# Swapping nanobody side chains against a Streptomyces STAS domain

The target is a STAS domain-containing protein from an unclassified Streptomyces.

Target sequence: MSHHEPRRDDASPLPVLAPAGDLDHDSLDPWRTAIDDAVTTHGGLVLDAGGITFADSAFLQVVIATHHAADLRIAALPPGVRRLFAVVGVDTFLNLYATVDDALAAPPSA

Starting nanobody, numbered sequentially rather than by an antibody scheme: QVQLVESGGGSVQPGESLRLSCQASGRNVLILTAAWYRQAPGKQRELVARINLAGITEYGDSAWGRFTISRDNTRNTVYLQMTSLNVEDTAVYYCNGAILRFGPDLEIDDYWGRGTQVTVSS

Computed backbone of the complex, before any changes:
């Protein structure tokens, strides 16, 4: 009976997802699916936020839930979204990075 | 309009468990900090448990070790899992929360649910 061990040294880079435009109740569903797939397949992702023009409670709910469930790294927040994060206070616990490269280079949270 | 709606209350015997739920209704809202309070007849309202967006919790003395607060941000719902209930836990349990509403301006207001009765009797 053969035994398949987990791949201990298989270091797959986190996938990078780069949504653009408005991320709200009407537009978020495809990205929700892509995020769920990344979490299931890789245990995390880098979210390149550089193209986001607007975000509402739906986006916040997804990023908060994803943060608690997986290795979520968020890069390149535009000033308006950064201000939203600060008003809500999620910037005190979310893993935020200036660039995608910085997010990819970071060690896992722990 | 925004409401906090409790559910899961009822009558149980000592030693049993109950799970209370509190959901924020409304469009485009987020619960920031949420808490469960309780008030027994003739007593002051007291904190049972509190939880913030980061998942950091605080428990009142009566709840410590027996009750667990948790949250599901995708459903805008906060839970109170109560175990090892005794007659002294009989009370109306209230959900309280600071809720962010997205509109022309961001608004944060404090809300209270109407409460749910928990009765523990043999």

All structures and binding outcomes here are computed predictions, and none comes from an experiment.

## 1. L100A

The first swap shortens L100 in the binder's CDR3, a residue that only grazes target V88. The mutant comes out far ahead in the prediction and becomes the current lead.

A100 has no stable contact with the target. Binder L53 gains packing against target V90 but loses its backbone hydrogen bond to target H68, and binder L106 leaves target L84. These contacts do not readily explain so large a gain; perhaps the smaller side chain lets the loops settle better.

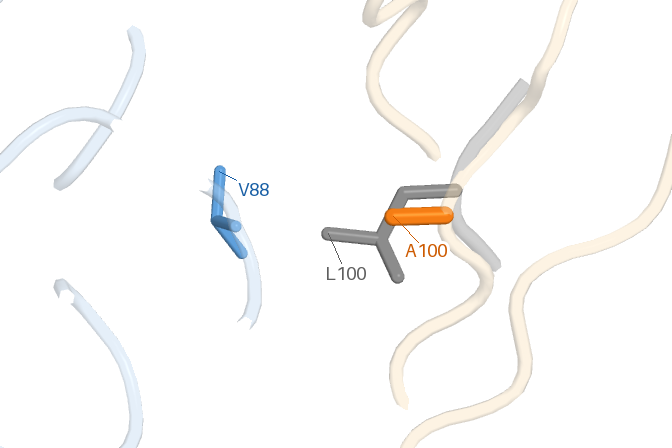
L100A beside target V88, with the old side chain gray, the new one orange and the target blue. The close-ups each come from a single predicted structure, whose polar contacts are dashed; some don't hold up in repeat predictions, and the text doesn't count them.

## 2. V29I

V29 in CDR1, which has a backbone hydrogen bond to target Q61, grows by one carbon. The swap is expected to reduce affinity sharply and is dropped.

I29 makes no lasting target contact, and binder L53 loses target V90. In this setting, the extra bulk may shift the backbone enough to break the bond.

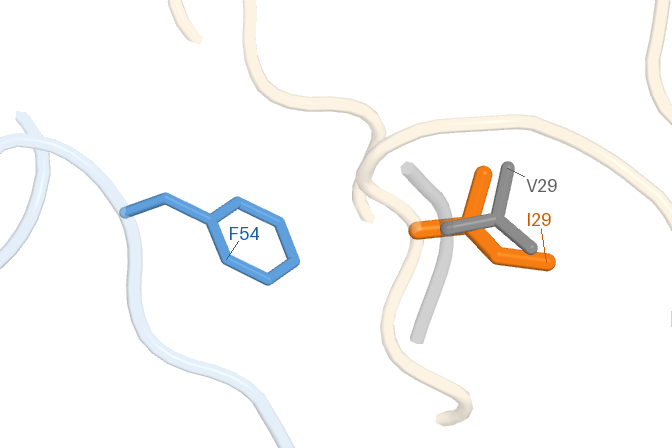
V29I near target F54, with the old binder laid onto the new pose.

## 3. D105E

This swap lengthens an acidic CDR3 residue that has no regular partner on the target. The prediction puts the mutant about level with the current lead, so D105 stays.

E105 finds no partner either. Keeping the charge at a position outside the contact surface probably changes little.

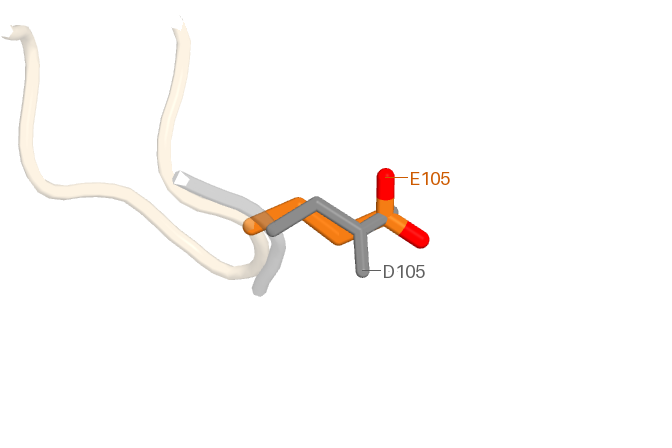
D105E, with no target residue near enough to be drawn.

## 4. N28T

N28 in CDR1 lies against target H25 and D56 and hydrogen-bonds to target S57, including its backbone. With threonine in its place, the design falls far behind in the prediction.

T28 merely brushes D56 and S57, the hydrogen bonds are gone, and binder L53 loses target V90. Threonine is polar too, but its short, branched side chain probably cannot reach where the amide does.

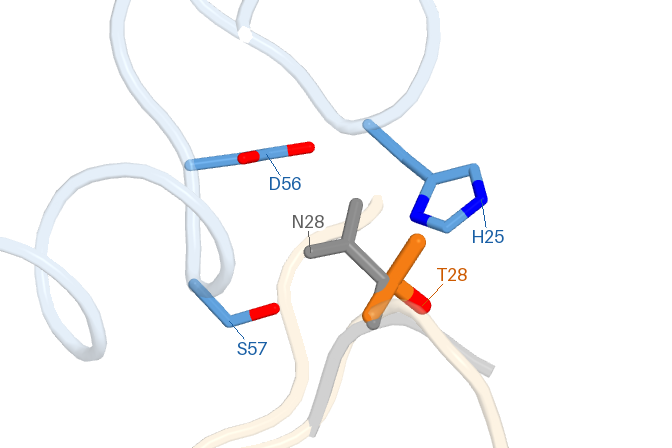
N28T with target H25, D56 and S57.

## 5. F102T

Threonine replaces F102 in CDR3, whose ring rests against target D56, S57, L60 and L84. This is expected to reduce affinity greatly, and the current lead stands.

The mutant cannot be placed reliably on the target, so there are no new contacts to interpret. A small polar side chain likely leaves empty much of the space the ring fills.

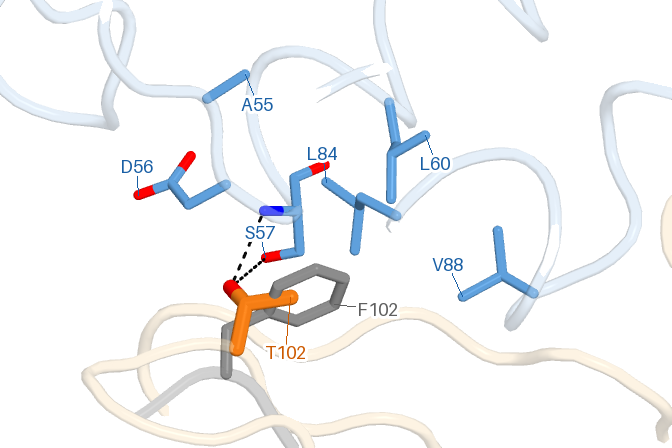
F102T among target A55, D56, S57, L60, L84 and V88.

## 6. N28Q

Glutamine lengthens binder N28 while keeping the amide that sits at target H25, D56 and S57. In the prediction, the mutant comes out far behind, and N28 is retained.

Q28 hydrogen-bonds to all three residues and still lies against H25 and D56, while binder L53 loses target V90. The local contacts look good and do not explain the result. A longer, more flexible side chain may cost more to hold in place.

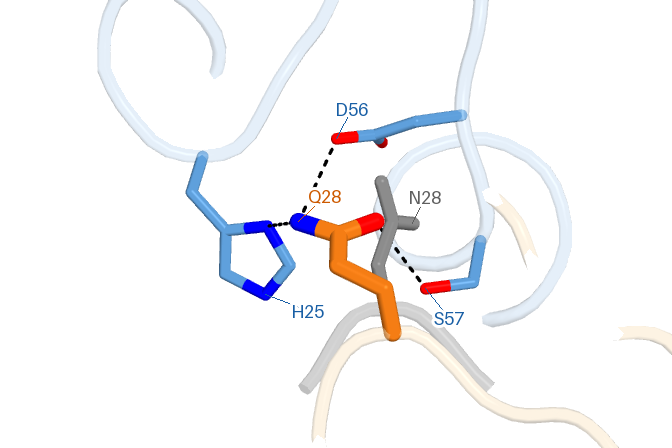
N28Q with target H25, D56 and S57.

## 7. I108W

I108 in CDR3, in faint contact with target V87, becomes tryptophan. A large reduction in affinity is expected, so the swap is not kept.

W108 does pack against V87. Binder L30 gains target I64, while binder L53 recovers its backbone bond to target H68 but loses target I64 and V90. The bulky ring may buy its own contact by displacing the binder elsewhere.

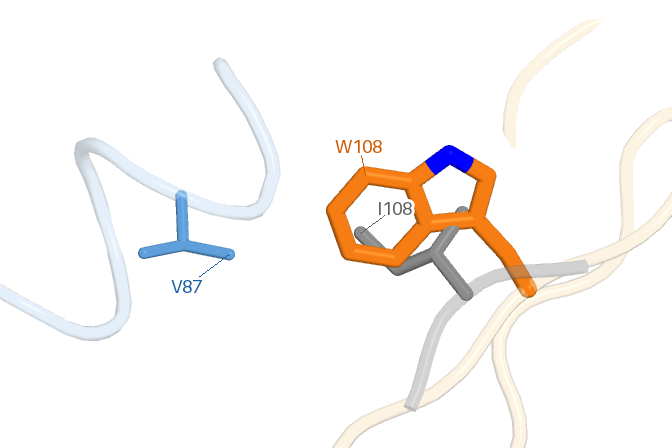
I108W beside target V87.

## 8. L30G

This swap removes the side chain of L30 in CDR1, which leans on target L60. The mutant lands far behind the current lead in the prediction.

No dependable binding pose emerges. Glycine both deletes a hydrophobic contact and loosens the backbone, and either effect could unsettle CDR1.

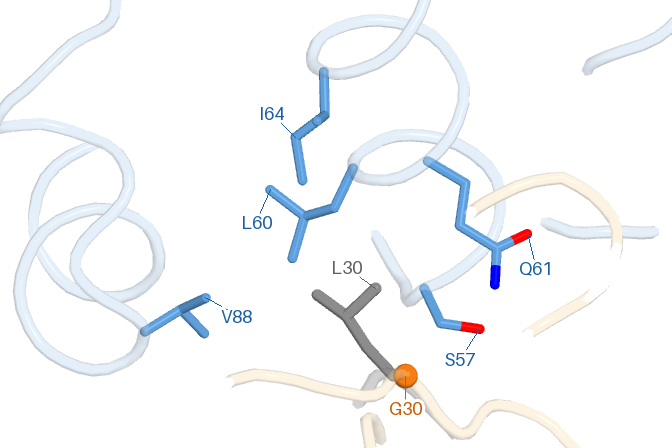
L30G laid onto the earlier design's pose, with target S57, L60, Q61, I64 and V88.

## 9. F102Q

Glutamine takes the place of binder F102, the ring against target D56, S57, L60 and L84. The swap is expected to reduce affinity steeply, and F102 stays.

As with threonine, the binder's placement is uncertain. A longer polar side chain is no remedy, which suggests that L60 and L84 need a broad nonpolar partner.

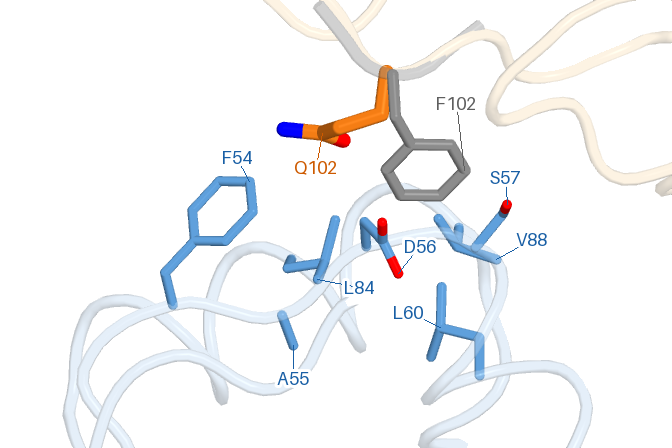
F102Q laid onto the earlier design's pose, with target residues including D56, S57, L60 and L84.

## 10. G55L

G55 in CDR2 has no consistent target contact, and here it becomes leucine. The mutant comes out ahead in the prediction and is now the current lead, carrying L100A and G55L.

L55 packs against target H68. Binder L53 regains its backbone bond to H68 while giving up target V90, and binder L106 and I108 settle against target L84 and V87, respectively. Leucine probably extends the interface by covering part of the histidine ring.

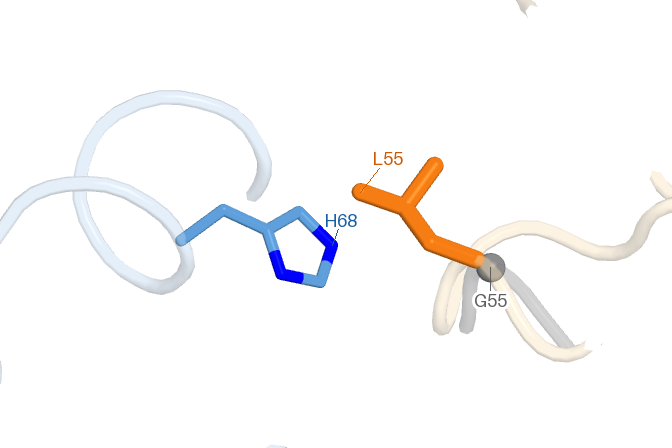
G55L beside target H68.

## 11. N28V

Valine replaces binder N28, which contacts target H25 and D56 and hydrogen-bonds to target S57. This is expected to reduce affinity, so the current lead is unchanged.

V28 keeps the packing but forms no bonds to S57, and binder L106 loses target L84. Taken with threonine and glutamine, this suggests that the site prefers an amide at just the reach of asparagine.

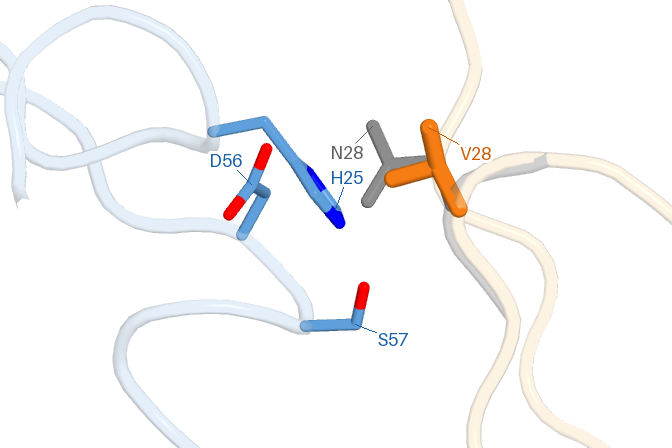
N28V with target H25, D56 and S57.

## 12. V29I, N52D, L53N and A98R

Four swaps arrive together. In the current lead, V29 in CDR1 only skims target S57 and Q61. L53 in CDR2 lies against target I64 and F93, with a backbone bond to target H68. N52 in CDR2 and A98 in CDR3 have no stable target contacts. The combination is expected to enhance affinity, and all four swaps pass into the current lead.

I29 makes a backbone hydrogen bond to Q61, N53 keeps the contacts of the leucine, and D52 and R98 remain without steady partners. Binder L30 gains target Q61 and I64, and binder L32 gains target V88. Binder N73 loses a backbone bond to Q61, and binder L106 leaves target L84.

Better seating of CDR1 may account for the gain, but no single swap can take the credit. V29I is strongly unfavorable alone in the earlier design, so its effect may depend on the residues around it.

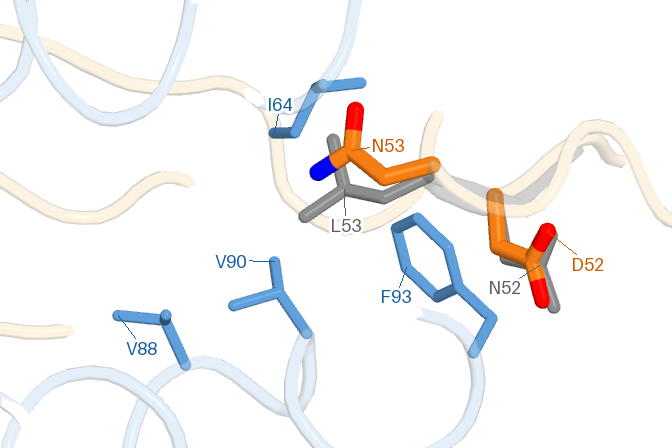
L53N and N52D with target I64, V88, V90 and F93.

## 13. I29T, L32M, L55M and I108Y

These swaps span all three CDRs. Binder I29 has its backbone bond to target Q61, while binder L32, L55 and I108 rest on target V88, H68 and V87, respectively. The prediction leaves this mutant far behind, and none of its swaps is kept.

T29 loses the bond and only grazes target S57 and Q61. M32, M55 and Y108 keep the same partners, and binder L30 and L106 add contacts with target V88 and L84, respectively. The lost bond may matter, but its effect cannot be separated from the other changes.

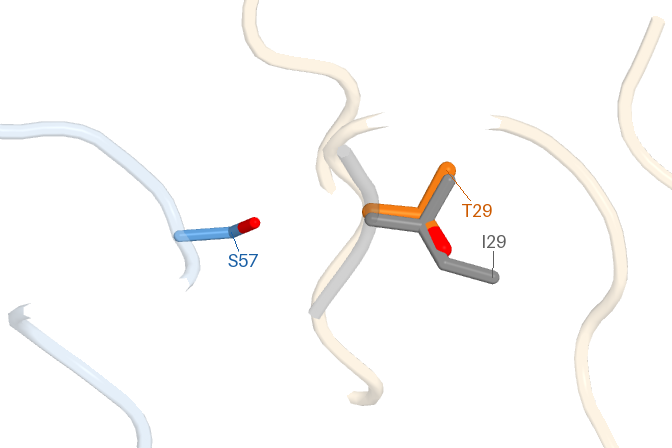
I29T beside target S57.

## 14. L32F

L32 in CDR1, which sits against target V88, becomes aromatic. The swap is expected to reduce affinity by a wide margin, so leucine remains.

F32 still touches V88, binder L30 now reaches it too, and binder I29 gains a backbone bond to target S57. These gains do not explain the loss. One possibility is that the rigid ring fits this space only with strain.

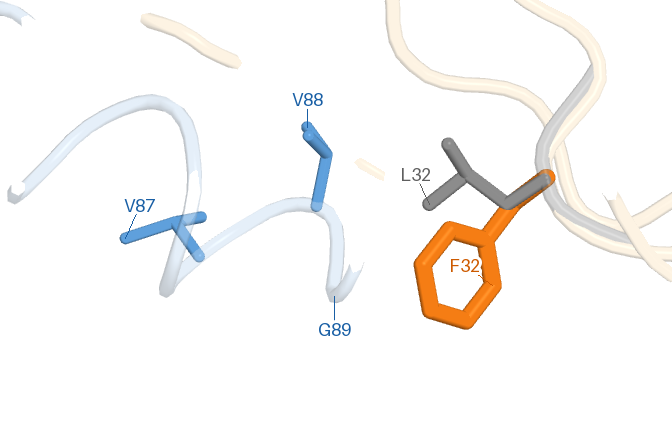
L32F with target V87, V88 and G89.

## 15. L30F

Phenylalanine replaces binder L30, which now lies along a target helix at L60, Q61 and I64. The mutant finishes far behind in the prediction and is set aside.

F30 keeps those partners and adds target V90, but binder N53 loses target I64. The ring may crowd CDR2 away from the helix. With glycine also faring badly, position 30 seems to need a nonpolar side chain of moderate size.

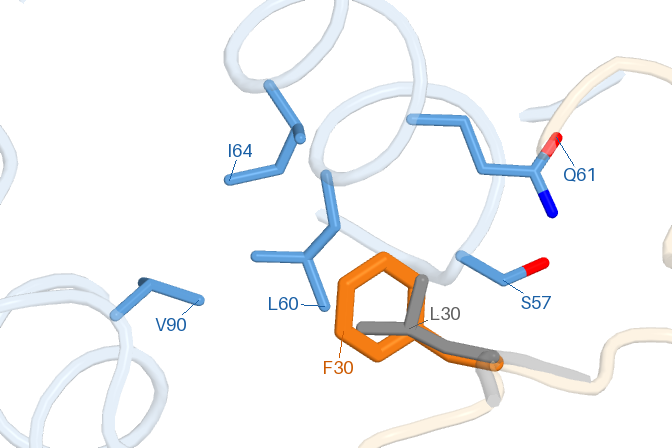
L30F with target S57, L60, Q61, I64 and V90.

## 16. L32I, A54Y, F102I and L106D

Before these swaps, binder L32 touches target V88, A54 in CDR2 touches target F93, and L106 in CDR3 touches target V87. Binder F102 covers target D56, S57, L60 and L84. Together the swaps are expected to reduce affinity severely, and the current lead holds.

The mutant has no trustworthy pose. Loss of the F102 ring is a plausible cause, given the single swaps there, but a bulky Y54 or a charged D106 beside a nonpolar patch could contribute, as could I32.

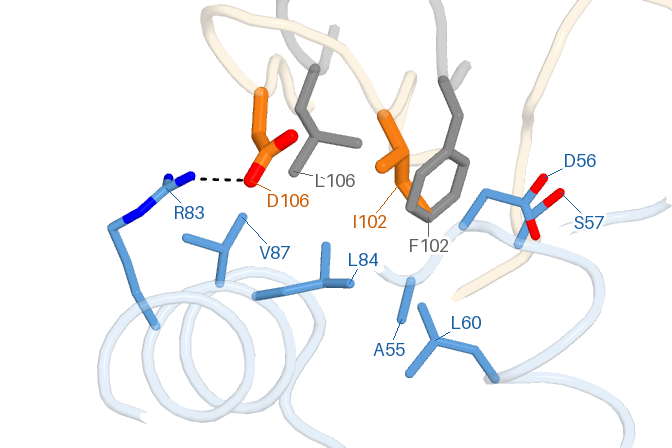
F102I and L106D with target residues including D56, S57, L60, R83, L84 and V87.

## 17. L106V

Binder L106, resting against target V87, is shortened to valine. Predicted affinity is essentially unchanged, and the current lead keeps its leucine.

V106 makes only glancing contact with target L84, V87 and V88. Close packing at this position apparently adds little.

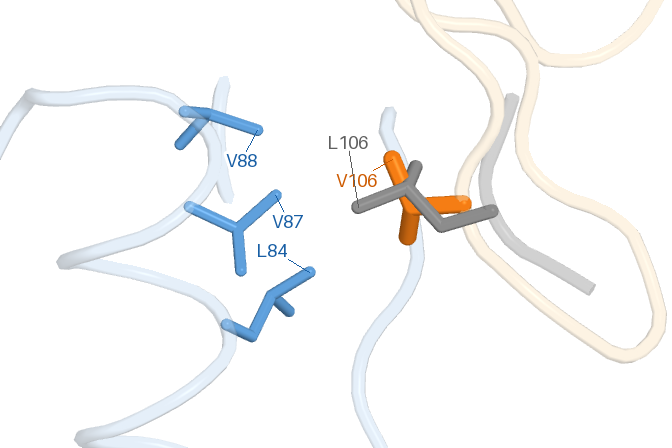
L106V with target L84, V87 and V88.

## 18. L106F

The same leucine beside target V87 is now enlarged to phenylalanine. This mutant comes out roughly even in the prediction and is not carried forward.

F106 lies against target L84, V87 and V88, and binder I29 gains a backbone bond to target S57. Since smaller and larger hydrophobic residues fare alike, this appears to be a tolerant position where extra contact brings no clear benefit.

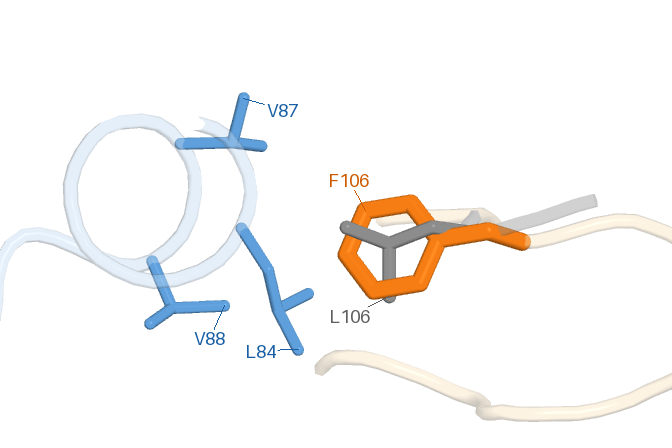
L106F with target L84, V87 and V88.

## What this target wants from a binder

The best design overall is mutant 12, which carries V29I, N52D, L53N, G55L, A98R and L100A. It comes out far ahead of the starting nanobody in the prediction, and its interface is modelled with confidence.

Final sequence: QVQLVESGGGSVQPGESLRLSCQASGRNILILTAAWYRQAPGKQRELVARIDNALITEYGDSAWGRFTISRDNTRNTVYLQMTSLNVEDTAVYYCNGRIARFGPDLEIDDYWGRGTQVTVSS

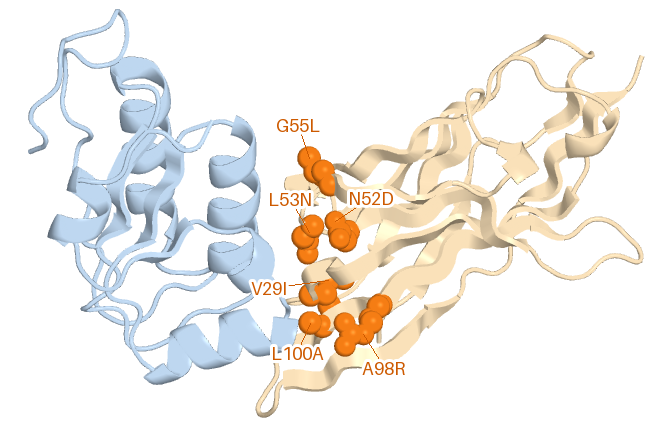
The final complex, with the target pale blue, the binder pale orange and the side chains that differ from the start as orange spheres.

The predictions favor a precise polar contact next to a largely hydrophobic surface. Binder N28 supplies the polar part, lying against target H25 and D56 and hydrogen-bonding to D56 and S57. Threonine, valine and glutamine all fall short there. Binder F102 spans target D56, S57, L60 and L84, and every mutant lacking that ring loses a reliable pose. Leucine is favored at binder position 30, against target L60, Q61 and I64, and at position 32, against target V88. Target Q61 also takes hydrogen bonds from the backbone of binder I29 and from framework residue N76.

In CDR2, the predictions favor leucine over glycine at position 55, against target H68, while binder N53 and A54 cover the patch around target I64 and F93. In CDR3, they favor a small alanine over leucine at position 100. Position 105 accepts either acidic residue, and position 106 accepts valine, leucine or phenylalanine.

The changes to avoid, by these predictions, are replacing N28, putting a polar residue in place of F102, stripping the side chain from L30, and placing large aromatic rings at binder positions 30, 32 or 108. Those rings add contacts yet lower predicted affinity, so this target appears to reward side chains that fit the space over those that simply touch more of it.